User: What surface of this bacterial BrnT family toxin does my 63-residue minibinder cover?

Target: MRIKDFIWHDDTVTHIQKEHGVEPEEVEEVFTQRYLLIKAKYGRYNAMGYTINGRLLSVVFEYKGKGNIEIVTARDMSKKERKYFKKRWGGEV

Starting binder: SLNELITNLLAKQIHKLQAARKAGASKKKIGKAEKRVSRYKQALIDALGPEALAKIVKDILNQ

Predicted complex (target, then binder):
Amino acid sequence: MRIKDFIWHDDTVTHIQKEHGVEPEEVEEVFTQRYLLIKAKYGRYNAMGYTINGRLLSVVFEYKGKGNIEIVTARDMSKKERKYFKKRWGGEV
Amino acid sequence: SLNELITNLLAKQIHKLQAARKAGASKKKIGKAEKRVSRYKQALIDALGPEALAKIVKDILNQ
């Protein structure tokens, strides 16, 4: 999957800012670095990775074609997700 | 490509920074945008070299 750009709905931006303290720019940074990608149900994906400043995010998105992804939600990785991320990365994260 | 993604993000942040300066946004907001612009520029320098970055920035500023 090659990502070129992002689709942001206003209610998504408001939700992640208020409920999770996540800025859209932090979400976008995850995709500029190495990240773990997990296919979810109904055409959704979960990307797990770092912001530029080292914050660990879990990002749910839909692929909309032509390199565009629509962000569904984003938050800090849970404890369970960080353990999974570390194992998948071979402890070198 | 990753360079195409970073170029799109650089353009967005440059335009956001210009708008924030024109609107008189807080120094904190301006500083965050400046930091992101600098990081995306450096990533493109590392990947493509400074001459390619200069052309990309020129094109963004002419939008």
């Amino acid at each position: 999957m090659r990502i070129k750009d992002f689709i942001w709905h206003d209610d998504t931006v408001t939700h992640i800012q208020k409920e999770h303290g996540v800025e859209p720019e932090e979400v976008e940074e995850v995709f500029t670095q190495r990240y773990l990608l997990i296919k979810a149900k109904y055409g959704r994906y979960n990307a797990m990775g770092y912001t530029i400043n080292g914050r660990l995010l879990s990002v749910v998105f839909e692929y909309k074609g032509k390199g565009n992804i629509e962000i569904v939600t984003a938050r800090d990785m849970s404890k369970k997700e960080r353990k999974y991320f570390k194992k998948r990365w071979g402890g070198e994260v | 490509s990753l360079n195409e993604l970073i170029t799109n993000l650089l353009a967005k942040q440059i335009h956001k920074l210009q708008a924030a300066r024109k609107a008189g946004a807080s120094k904190k907001k301006i500083g965050k945008a400046e930091k992101r612009v600098s990081r995306y520029k450096q990533a493109l320098i590392d990947a493509l070299g400074p001459e390619a970055l200069a052309k990309i920035v020129k094109d963004i500023l002419n939008q």

Reply: Two binder helices cover a glutamate-rich target helix, a strand near the target's N-terminus and neighbouring loops, a surface mixing negative charge with hydrophobic patches. All structures and binding outcomes here are computed predictions, not measurements. Each trial is compared with the parent sequence, the best design up to that point.

User: What does K12G do in the binder's first helix?

Reply: Lys12 forms salt bridges with target Asp5 and Glu28. Computed binding goes down, so the parent sequence stays. Glycine makes no lasting contact, and probably costs both charge pairing and helix stability.

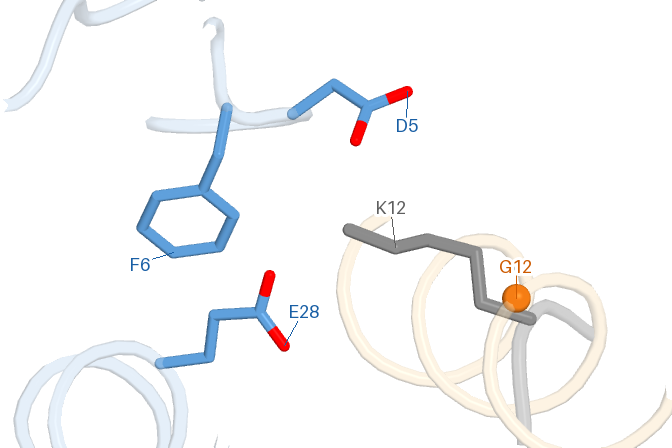
K12G, with the old side chain in gray, the new residue in orange, and target Asp5, Phe6 and Glu28 in blue. These views use one predicted model apiece and draw its polar contacts as dashes; the description keeps to bonds found in a majority of the models.

User: And K16H, one turn along?

Reply: Lys16 pairs with target Glu25. The substitution is predicted to be tolerated, with about the same binding, and is not adopted. His16 loses the salt bridge, which seems dispensable, though shifts elsewhere may compensate.

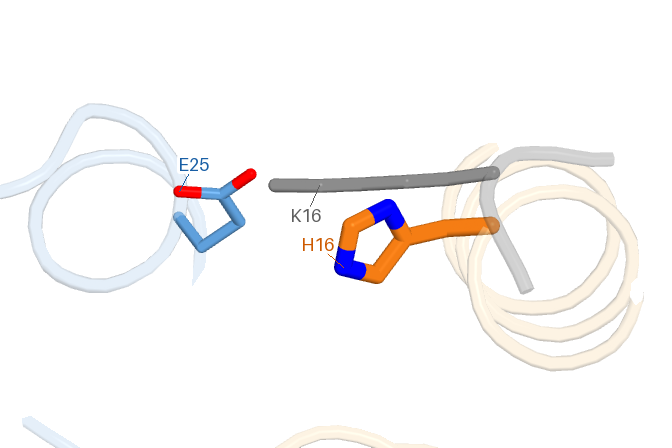
K16H beside target Glu25.

User: What about R36I in the second helix?

Reply: Arg36 lies against target Glu25 and forms a salt bridge with Glu29. This variant underperforms in silico. Isoleucine still meets Glu25, but losing the polar link to Glu29 likely hurts.

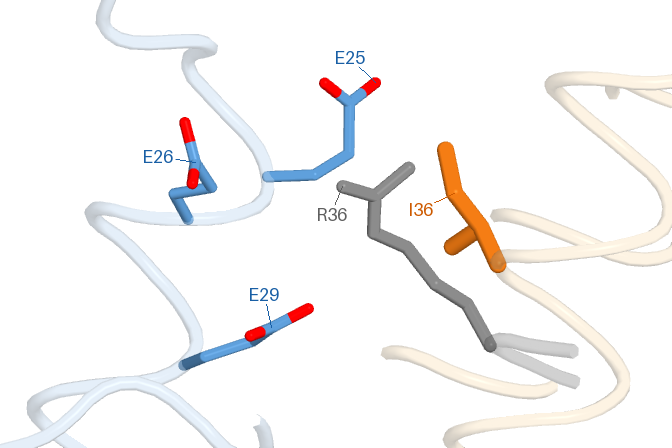
R36I with target Glu25, Glu26 and Glu29.

User: How does R36Q fare?

Reply: It replaces the same arginine at target Glu25 and Glu29, and predicted affinity falls sharply. The binder cannot be placed reliably, so there are no contacts to explain why.

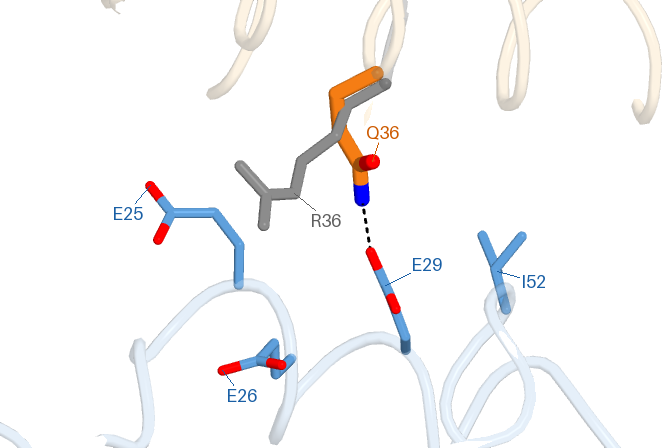
R36Q with target Glu25, Glu26, Glu29 and Ile52.

User: What if L2A and L9F come together?

Reply: In the first helix, Leu2 rests on target Thr32, and Leu9 on Phe6 and Glu28. The pair is predicted to be very damaging. No dependable binding arrangement emerges. Alanine may leave a gap or phenylalanine may crowd the interface, but this trial cannot separate them.

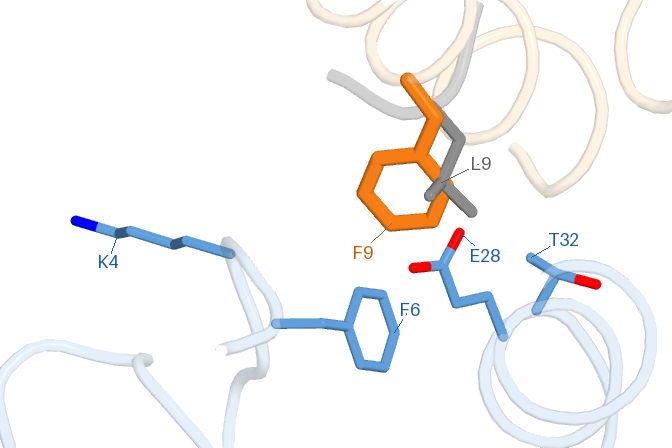
L9F with target Lys4, Phe6, Glu28 and Thr32.

User: What happens with A43M?

Reply: Ala43, in the second helix, has no persistent target contact. Predicted affinity rises, and A43M enters the parent sequence. Methionine reaches Ile52 in a target loop, probably adding hydrophobic packing that alanine is too short to supply.

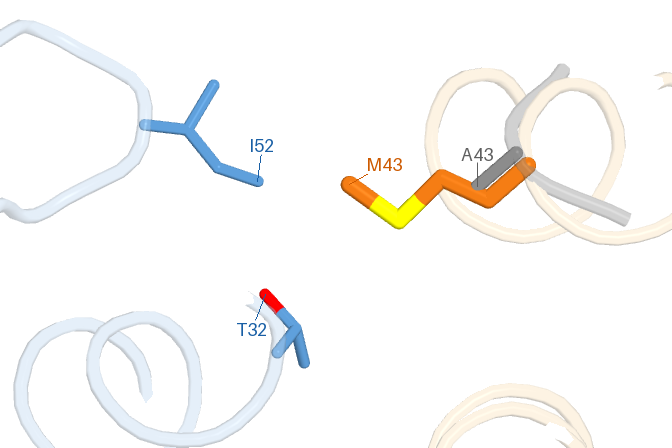
A43M with target Thr32 and Ile52.

User: And L5H with K12Y?

Reply: Binder Leu5 nestles among target Ile3, Lys4, Phe6 and Phe31, while Lys12 pairs with Asp5 and Glu28. This is a far poorer predicted binder, with no trustworthy placement. A polar histidine in a greasy patch, the lost positive charge, or both could be responsible.

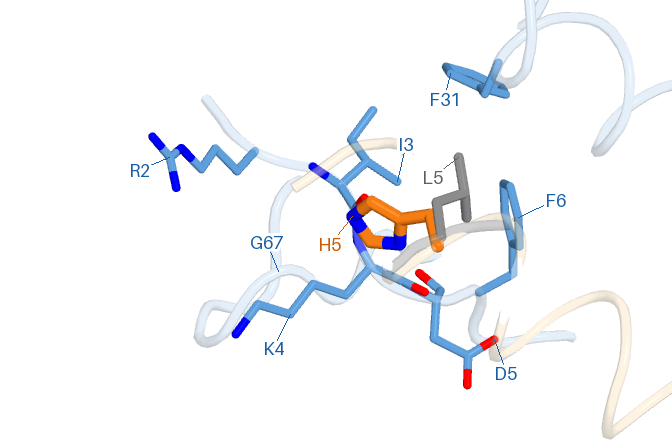
L5H, overlaid on the earlier design's pose, with target residues including Ile3, Lys4, Phe6 and Phe31.

User: What do K41S and I45K do together?

Reply: Lys41 and Ile45 sit in the second helix without steadily touching the target. The variant outperforms the parent sequence in silico, and both substitutions are carried forward. Neither new residue engages the target, so contacts do not explain the gain, and neither can be credited alone.

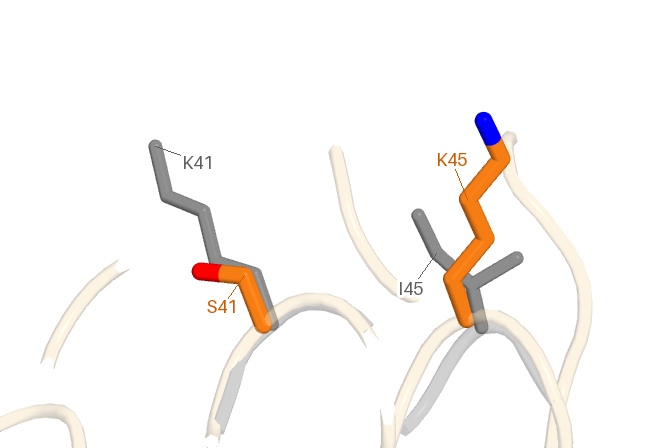
K41S and I45K, with no target residue near enough to draw.

User: What about L9A?

Reply: Leu9 presses against target Phe6 and Glu28. Computed binding goes down steeply. Alanine only grazes Glu28 and loses Phe6, suggesting that leucine's reach to the aromatic ring matters.

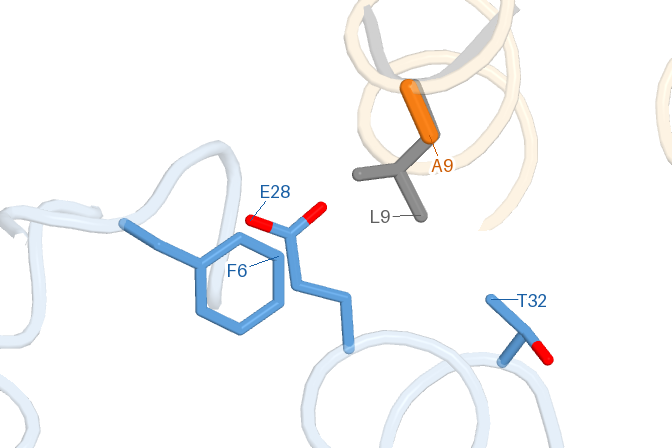
L9A with target Phe6, Glu28 and Thr32.

User: How does Y40F compare?

Reply: Tyr40, in the second helix, lightly brushes target Glu25, Glu29, Thr32 and Ile52. The variant is a poorer predicted binder, even though phenylalanine settles against Glu29 and Ile52. Tyrosine's hydroxyl may better suit the nearby acids.

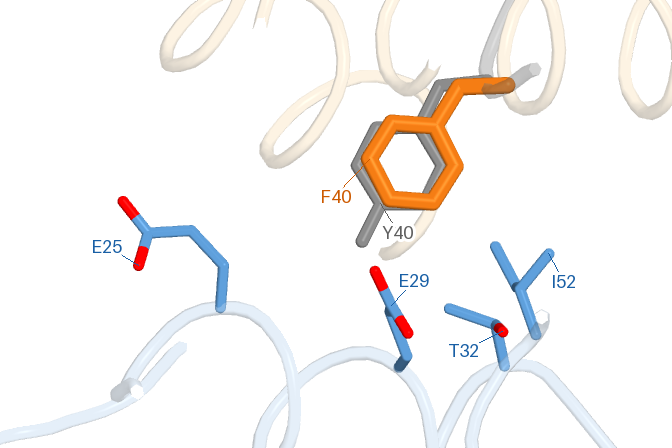
Y40F with target Glu25, Glu29, Thr32 and Ile52.

User: And Q13F?

Reply: Gln13, in the first helix, just skims target Glu25. Predicted affinity falls a long way. Phenylalanine lies against Glu25, perhaps shielding its charge from water without offering a hydrogen bond.

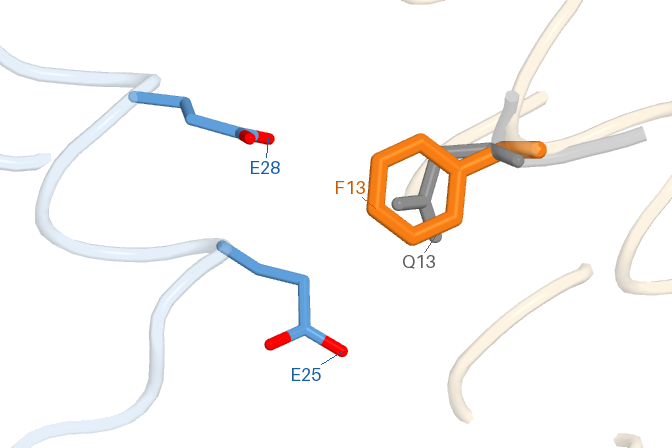
Q13F with target Glu25 and Glu28.

User: What comes of combining Y40R and M43L?

Reply: Tyr40 brushes target Glu25, Glu29, Thr32 and Ile52, and Met43 rests on Ile52. The combination underperforms badly in silico. Arg40 hydrogen-bonds to the Glu25 backbone and forms a salt bridge with Glu29, while binder Arg36 loses its own bridge there. Leu43 scarcely reaches Thr32 and Ile52. Competition between the arginines and looser packing are both plausible causes.

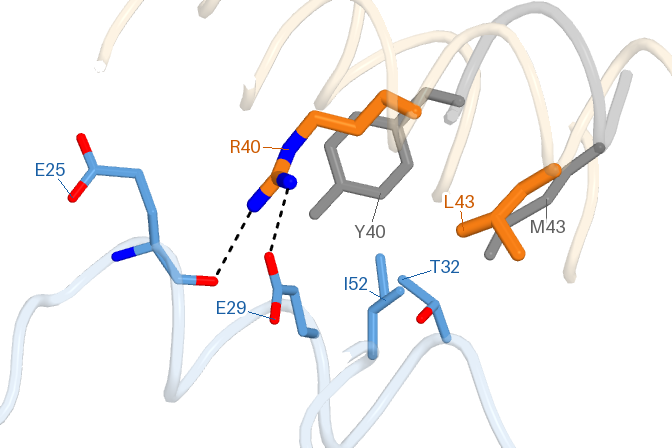
Y40R and M43L with target Glu25, Glu29, Thr32 and Ile52.

User: What does K12R do?

Reply: Lys12 bridges to target Asp5 and Glu28. Computed binding goes down. Arginine keeps both salt bridges, so the contacts leave this unexplained; positive charge alone appears insufficient.

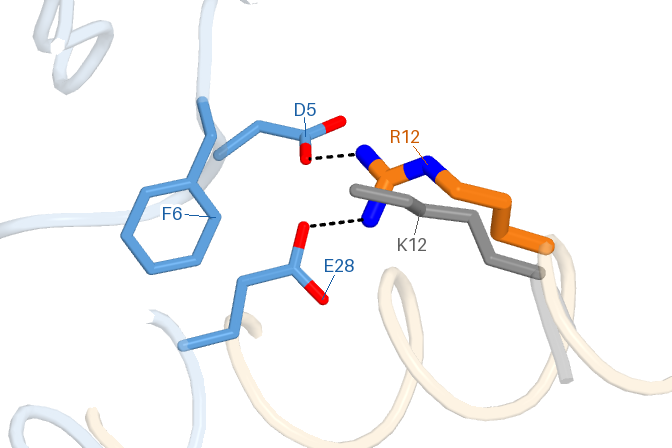
K12R with target Asp5, Phe6 and Glu28.

User: How about Q13G?

Reply: Gln13 has only a glancing contact with target Glu25. The substitution is predicted to be damaging, though less so than Q13F. Glycine loses that contact and may loosen the helix.

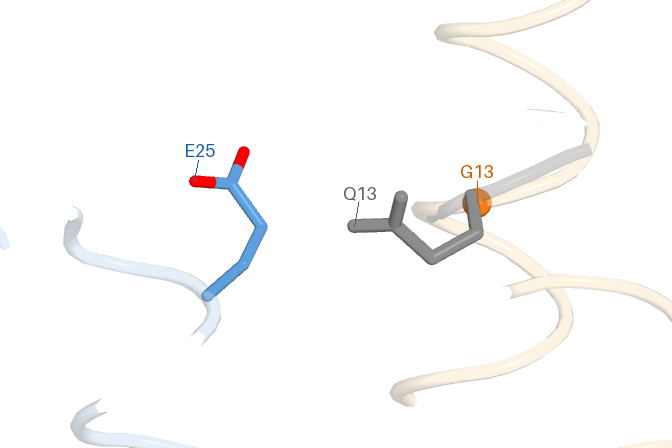
Q13G beside target Glu25.

User: And R36Y?

Reply: Arg36 lies against target Glu25 and pairs with Glu29. Computed binding goes up, and R36Y joins the parent sequence. Tyrosine packs against both glutamates and hydrogen-bonds to Glu29, while binder Lys32 gains salt bridges to target Glu23 and Glu25. The position may need a long side chain that donates a hydrogen bond to Glu29: arginine and tyrosine qualify, isoleucine has no donor, and glutamine may be too short.

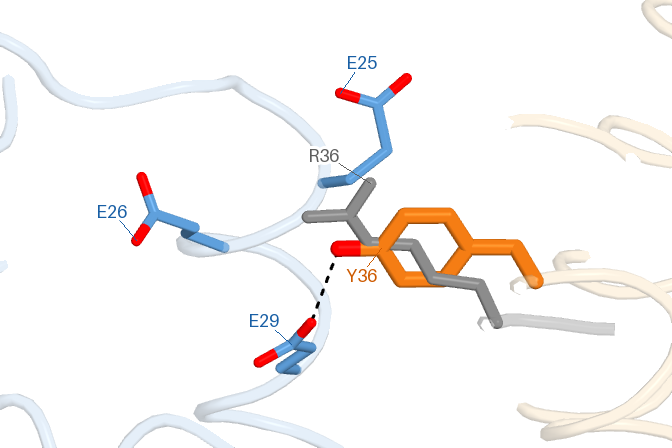
R36Y with target Glu25, Glu26 and Glu29.

User: What happens with Q13K?

Reply: Gln13 still only skims target Glu25. Predicted affinity falls. Lys13 forms salt bridges with Glu25 and Glu28, but binder Lys12 loses Glu28 and gains a hydrogen bond to the backbone of target Phe6. The neighbouring lysines may compete for one acid.

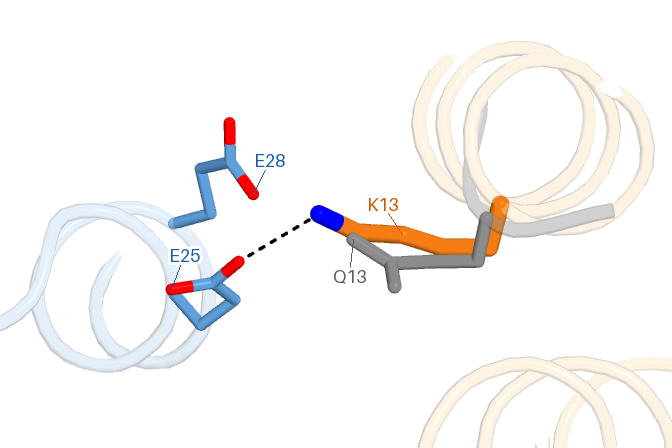
Q13K with target Glu25 and Glu28.

User: What about L2Y with L5I?

Reply: Leu2 rests on target Thr32, and Leu5 on Lys4, Phe6 and Phe31. The result is a much poorer predicted binder. Tyr2 meets Thr32 and Gln33, while Ile5 keeps both phenylalanines and trades Lys4 for Ile3. Farther away, binder Tyr36 loses its hold on Glu29, and binder Lys32 its packing against Glu25. The new shapes may shift the whole binder, but neither substitution can be blamed alone.

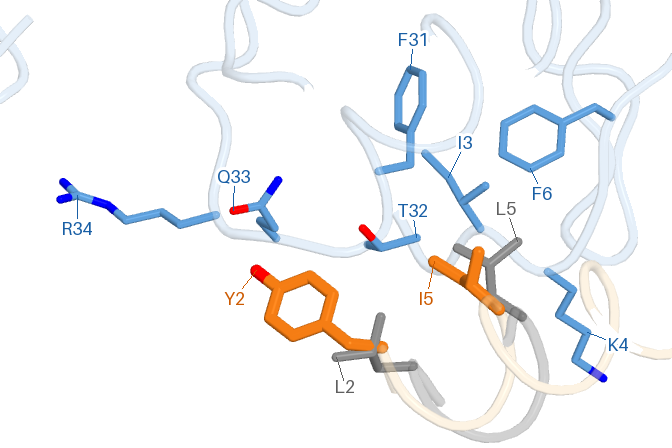
L2Y and L5I with target residues including Ile3, Lys4, Phe6, Phe31, Thr32 and Gln33.

User: Which design is best overall?

Reply: The one carrying R36Y, K41S, A43M and I45K is a far better predicted binder than the start, and its interface is modelled with confidence.

Its sequence: SLNELITNLLAKQIHKLQAARKAGASKKKIGKAEKYVSRYSQMLKDALGPEALAKIVKDILNQ

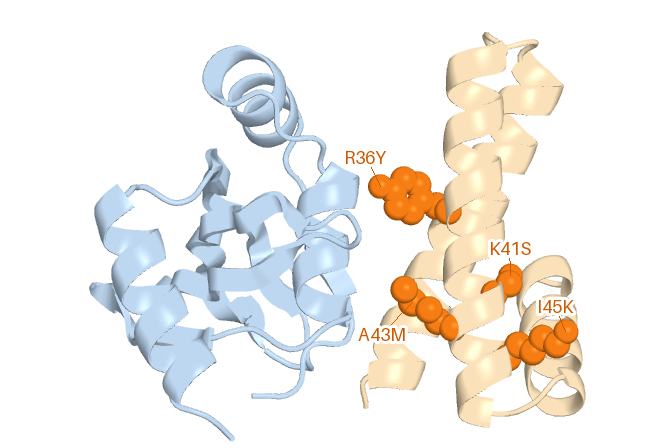
The whole final complex, with the target in pale blue, the binder in pale orange and side chains that differ from the start as orange spheres.

User: What does this target want from a binder?

Reply: On the binder's first helix, the predictions favor Leu5 and Leu9 over the patch around target Phe6, with Leu2 on Thr32. The evidence is clearest for Leu9, since the other two change only in paired substitutions. Lys12, facing target Glu28, is preferred to glycine or arginine, and Gln13 to phenylalanine, glycine or lysine. Position 16 accepts histidine as well as lysine.

On the second helix, they favor a long hydrogen-bond donor at position 36, with tyrosine the best tried, and methionine at 43 to reach target Ile52. Binder Lys32 and Arg39 add modelled salt bridges to the acidic surface. Tyr40 is worth keeping, and the Ser41 and Lys45 pair is favored without direct contact.

The predictions argue against glycine at 12 or 13, shrinking Leu9, and adding positive residues that contend for an already paired glutamate. A new contact is best weighed against those it displaces.